Researcher: The target is the UPAR/Ly6 domain of the bovine urokinase plasminogen activator surface receptor.

Target sequence: LRCLQCENTTSCSVEECTPGQDLCRTTVLSVWEGGNEMNVVRKGCTHPDKTNRSMSYRAADQIITLSETVCRSDLCNKPNPGRDATVSRNRY

Starting binder: GYLPEDEEKMFFIVKKNTEGLREVTVDVDEEKEGGKIKRVFVRMKVPYPEDREDARQALEDIKEDIKREFKSIEEVEVEQ

Here is the predicted structure of the unmutated complex.
Amino acid sequence: LRCLQCENTTSCSVEECTPGQDLCRTTVLSVWEGGNEMNVVRKGCTHPDKTNRSMSYRAADQIITLSETVCRSDLCNKPNPGRDATVSRNRY
Amino acid sequence: GYLPEDEEKMFFIVKKNTEGLREVTVDVDEEKEGGKIKRVFVRMKVPYPEDREDARQALEDIKEDIKREFKSIEEVEVEQ
């Protein structure tokens, strides 16, 4: 299985998953505070016991969300046209 | 990295206790007084009925971990 691997918004590559890692993941952290929004996206190979899940945390002026999604096909975690803010300089 | 310490601890507690649950959504609301966390409300959506007992246990574990981590806590409520 091949997945897109990203540690930050500008550094992505294709990774061949090790045996036992048969899912691709995308993790999106969004921080909204005082009218400002920051998104951090990570991608990579992961283990088959991972599932989709999300979390929100609300306090005072701050809303923080974490979304984790997984998929099973080759390079399935590439950016969709639209809302995925981690865009490599090249289309995959 | 980008989160204040209390928020990072809260995410870690929820993530740790939900690793085996499928498609769950967890909402956490908190109230602070004097910069200290006093009350926390945790709600979990559990889409698969056969997972409800495991989710109940995860919520109890989350409640216990929040109380242990934040000594200023006056109230933690959890709900499925």

Modeller: Every structure and outcome discussed here is a computed prediction, not an experimental measurement.

Researcher: The binder's F11, in its first helix, rests against target M55, Y57, I64 and L66. Does F11->Y give the target a stronger partner than the starting binder?

Modeller: No, a weaker one is predicted, so the start remains the working design. Tyrosine hydrogen-bonds to target E68 and keeps M55 and L66, but loses Y57 and I64. Its hydroxyl probably suits this hydrophobic patch poorly.

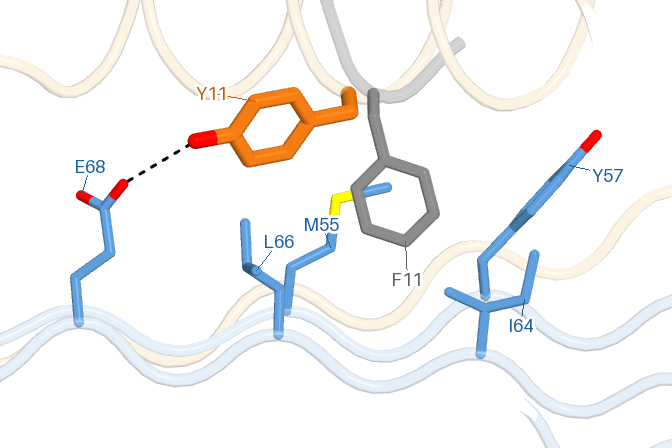
F11->Y, with the old side chain gray, the new one orange, and target M55, Y57, I64, L66 and E68 blue. Throughout, dashed lines are the polar contacts of just the one model drawn; the discussion ignores those that don't recur across predictions.

Researcher: Binder loop residue L3 touches target L29 and I64. Following L3->Y, how does binding compare with the working design?

Modeller: The mutant is predicted to bind worse, so leucine stays. Tyrosine reaches target L29 but not I64, suggesting that a flat ring fits these branched side chains less snugly.

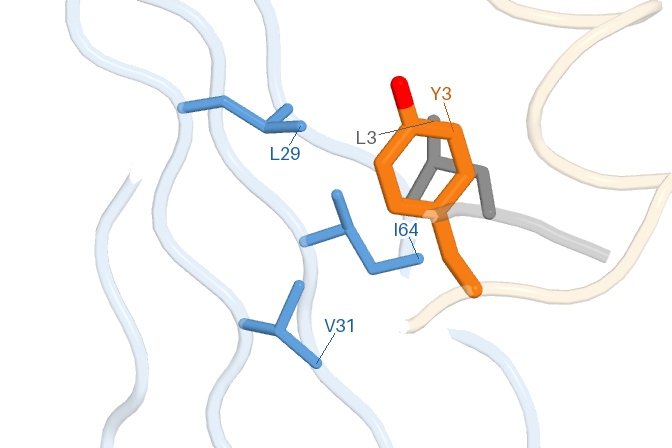
L3->Y beside target L29, V31 and I64.

Researcher: The binder's helical K15 lies against target R53, while strand residues D27 and D29 hydrogen-bond to target S56 and form a salt bridge with R58, respectively. With K15->G, D27->N and D29->E together, is the complex more or less stable?

Modeller: About equally stable in the prediction, and none is kept. Glycine retains a backbone hydrogen bond to target R53, asparagine still bonds to S56, and glutamate only grazes R58. Relief of repulsion between positive charges may offset the lost contacts, but the effects cannot be separated.

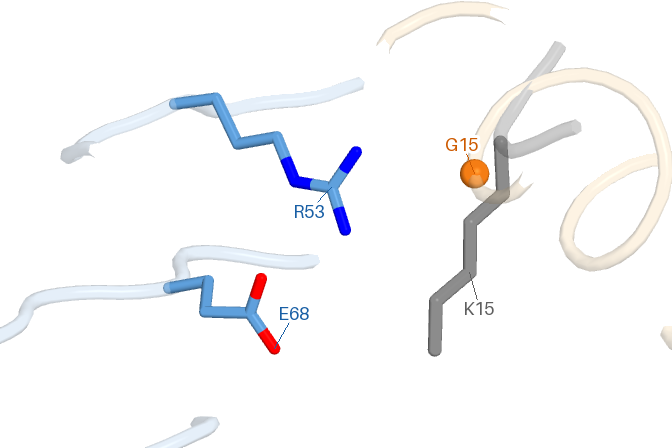
K15->G with target R53 and E68.

Researcher: Binder loop residue R22 leans on target T51. Is R22->L something I'd regret ordering?

Modeller: Probably; predicted binding gets slightly worse, so arginine stays. Leucine still touches target T51, though binder Y2 and E23 lose their packing against target V40 and N52. The cause is unclear.

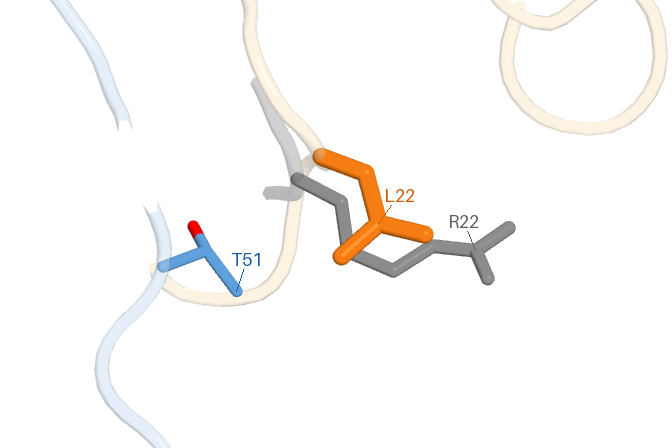
R22->L next to target T51.

Researcher: E30, on the binder's first strand, touches target Y57 and A59, hydrogen-bonds to Y57 and pairs with the R58 backbone. Does E30->V make a stronger partner?

Modeller: Yes, a far stronger one is predicted, and it becomes the working design. Valine gives up the hydrogen bond to target Y57 but keeps the packing and backbone pairing, while binder E7 gains a bond to target Q62. Valine favors strands, and probably suits this nonpolar surface better than a charged group that is costly to take out of water.

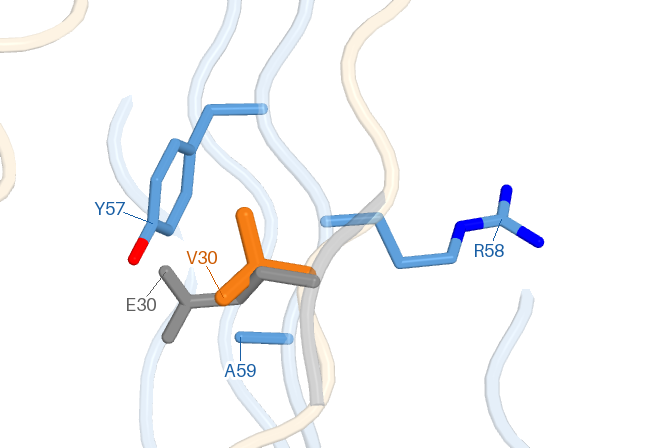
E30->V with target Y57, R58 and A59.

Researcher: T25, on the same binder strand, hydrogen-bonds to target S54. How does binding compare after T25->E?

Modeller: It is predicted to be comparable, and threonine stays. Glutamate hardly reaches target S54, so that hydrogen bond seems to contribute little.

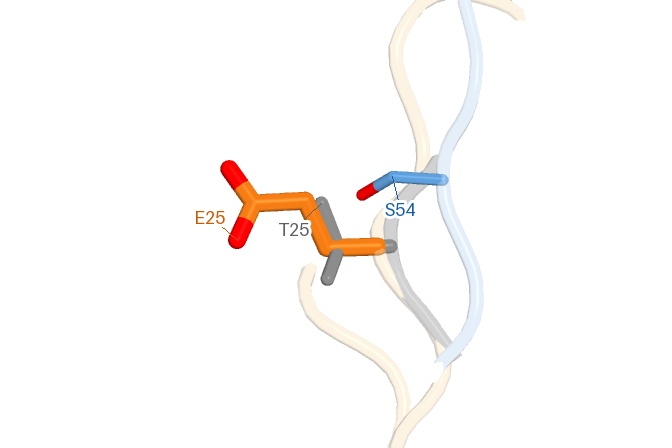
T25->E beside target S54.

Researcher: E60, in the binder's second helix, has no lasting contact with the target. Would E60->R make the complex more or less stable?

Modeller: The modelled complex is about equally stable, so glutamate remains. Arginine makes no consistent contact either, which probably explains why reversing the charge matters so little.

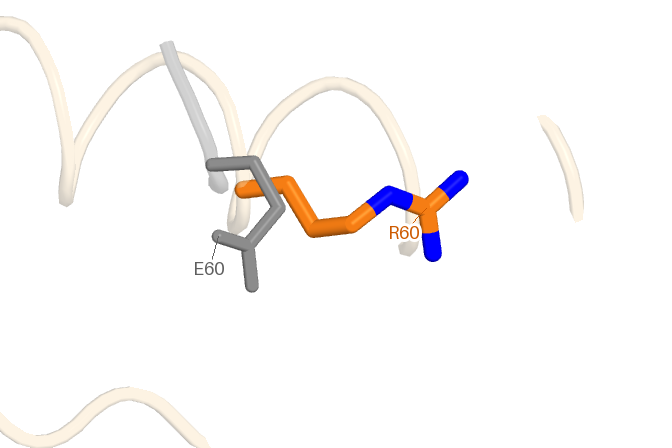
E60->R, with no target residue near enough to draw.

Researcher: In the binder's loops, P4 makes no consistent target contact and V24 pairs with the backbone of target S54. Strand residue D27 bonds to target S56. Would I regret ordering P4->E, V24->P and D27->N together?

Modeller: No, predicted binding improves, and all three enter the working design. Proline keeps the backbone bond and adds packing against target R53, while neighboring binder E23 gains a backbone bond to target T51. Asparagine still bonds to target S56, and the new glutamate finds no steady partner. Proline may hold the loop in its binding shape, but no single mutation can take the credit.

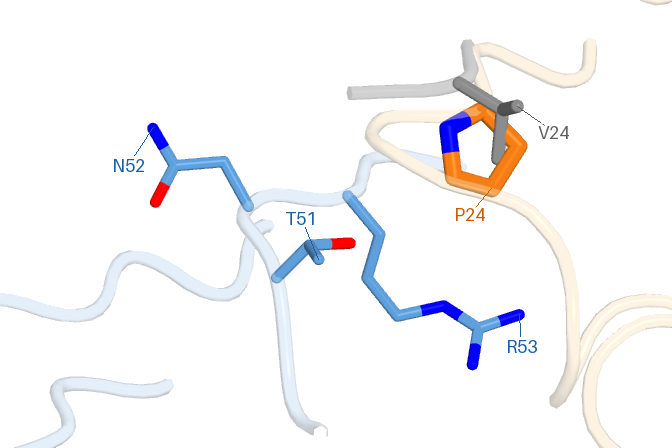
V24->P with target T51, N52 and R53.

Researcher: T18, in the binder's first helix, hydrogen-bonds to target R53. Does T18->G give the target a stronger partner?

Modeller: No, a far weaker one is predicted, and threonine stays. The mutant cannot be placed reliably on the target, so there are no contacts to interpret. Glycine's flexibility and missing side chain may destabilize this end of the helix.

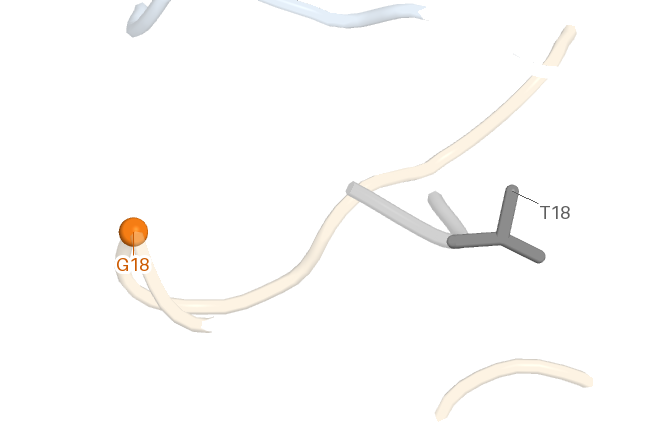
T18->G, with the old binder laid onto the new pose and no target residue near enough to draw.

Researcher: Binder T18 and T25 bond to target R53 and S54, respectively, and binder D29 now only brushes target R58. How does binding compare following T18->I, T25->E and D29->E?

Modeller: The mutant is expected to bind comparably, and none is adopted. Isoleucine trades the bond to target R53 for packing against M55, while the glutamates merely skim S54 and R58. Set beside the glycine result, this suggests that having a side chain at binder position 18 matters more than its hydrogen bond.

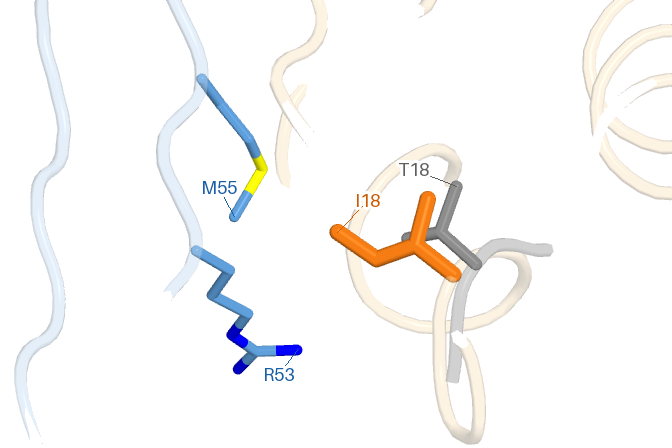
T18->I with target R53 and M55.

Researcher: E7, in the binder's first helix, lies against target Y57 and I64. With E7->Q, is the complex more or less stable?

Modeller: About equally stable by prediction, so glutamate stays. Glutamine keeps both contacts and hydrogen-bonds to target Q62. The two side chains are similar in shape, which may count for more here than charge.

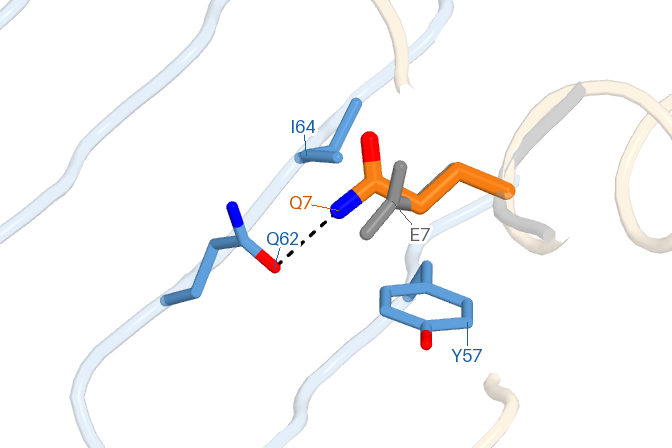
E7->Q among target Y57, Q62 and I64.

Researcher: K15, on that binder helix, now makes only glancing contact with target R53. Is K15->S an order I'd regret?

Modeller: No, predicted binding improves slightly, and serine joins the working design. It hydrogen-bonds to target R53, while binder T18 loses its own bond to that residue. A small, neutral hydroxyl is plausibly a better neighbor for arginine than another positive charge.

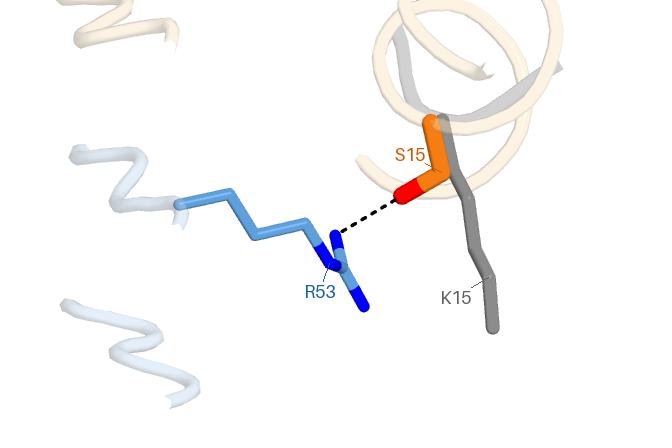
K15->S beside target R53.

Researcher: Binder strand residue D29 scarcely reaches target R58. Does D29->E alone make a stronger partner?

Modeller: No, an equivalent one is predicted, and aspartate remains. The longer side chain still only grazes target R58, so extra reach appears to offer nothing.

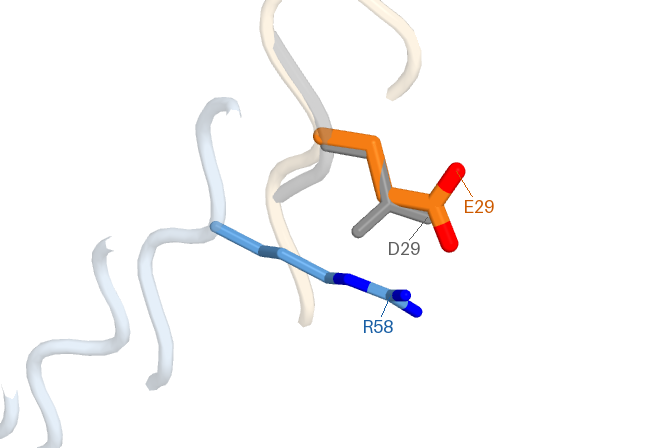
D29->E next to target R58.

Researcher: V26, on the same binder strand, pairs with the backbone of target S54 and S56. How does the binder compare after V26->T?

Modeller: Its computed binding is comparable, and valine stays. Threonine preserves the pairing, probably because it is similarly branched and equally at home in a strand.

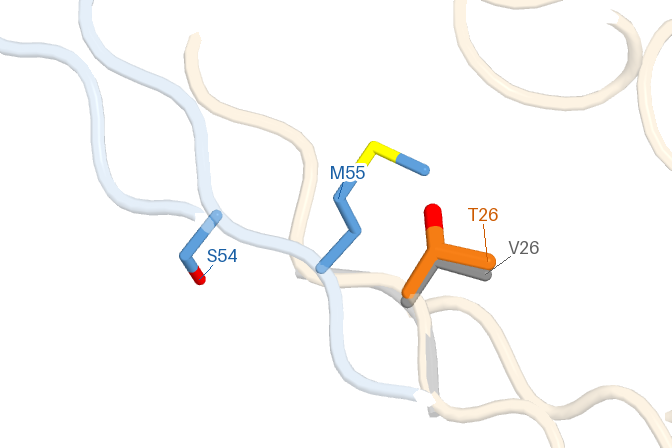
V26->T with target S54 and M55.

Researcher: The binder's loop residue P24 sits against target R53 and bonds to the S54 backbone. If P24->Y went in, would the complex be more or less stable?

Modeller: Far less stable, according to the prediction, so proline stays. No trustworthy bound arrangement emerges. Since both valine and proline are accommodated here, tyrosine may simply be too bulky for the loop leading into the strand.

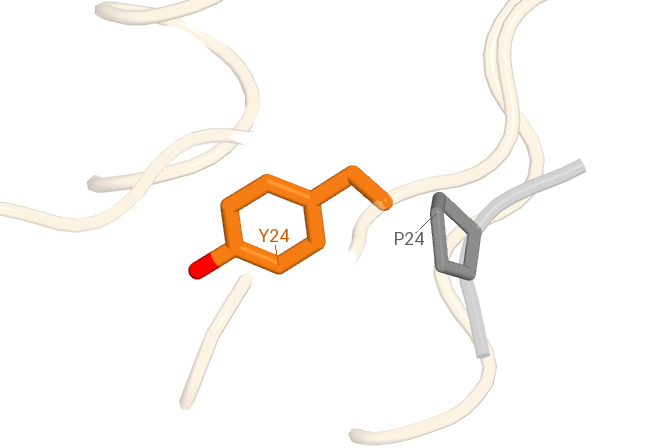
P24->Y, with the old binder superimposed on the new pose and no target residue close enough to show.

Researcher: Binder loop residue E23 makes backbone hydrogen bonds with target T51 and N52. Would I regret ordering E23->T?

Modeller: Not really; predicted binding is essentially unchanged, and glutamate is retained. Threonine makes the same bonds, which presumably depend little on the side chain.

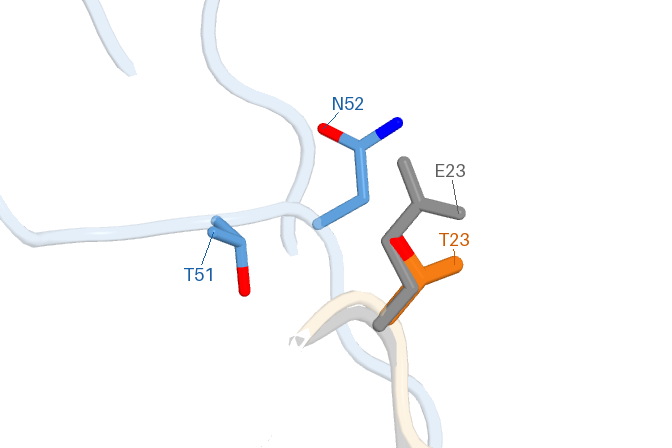
E23->T beside target T51 and N52.

Researcher: V14, in the binder's first helix, touches target M55. Does V14->F give the target a stronger partner?

Modeller: No, a slightly weaker one is predicted, so valine stays. Phenylalanine still touches target M55, but binder T25 loses its bond to target S54, and binder E19 comes near the like-charged target D49. The larger ring may nudge the interface out of place.

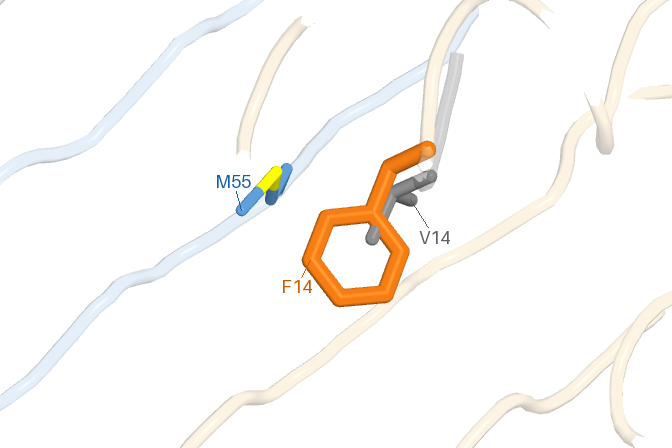
V14->F next to target M55.

Researcher: Which design comes out best overall?

Modeller: The one carrying P4->E, K15->S, V24->P, D27->N and E30->V. It is predicted to bind far better than the start, with a confidently modelled interface.

Its sequence: GYLEEDEEKMFFIVSKNTEGLREPTVNVDVEKEGGKIKRVFVRMKVPYPEDREDARQALEDIKEDIKREFKSIEEVEVEQ

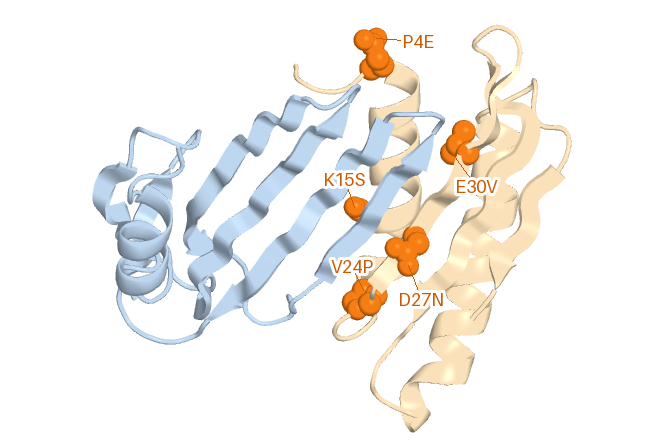
The whole final complex, with the target pale blue, the binder pale orange and side chains that differ from the start as orange spheres.

Researcher: What does this target want from a binder?

Modeller: The predictions favor a binder whose residues 23 to 30 pair, backbone to backbone, with target N52, S54, S56 and R58. Alongside, they favor hydrophobic packing: binder L3 against target L29 and I64, binder F11 against target M55, Y57, I64 and L66, and binder V14 against target M55. The clearest single gain comes from a small nonpolar valine at binder position 30, beside target Y57 and A59.

Near target R53, they favor a small polar residue at binder position 15, a side chain such as threonine or isoleucine at 18, and a compact residue such as proline at 24. Binder positions 7, 23, 25, 26, 29 and 60 tolerate the replacements tried. The predictions weigh most heavily against glycine at 18 and tyrosine at 24, plainly against tyrosine at 3 or 11, and mildly against phenylalanine at 14 or leucine at 22.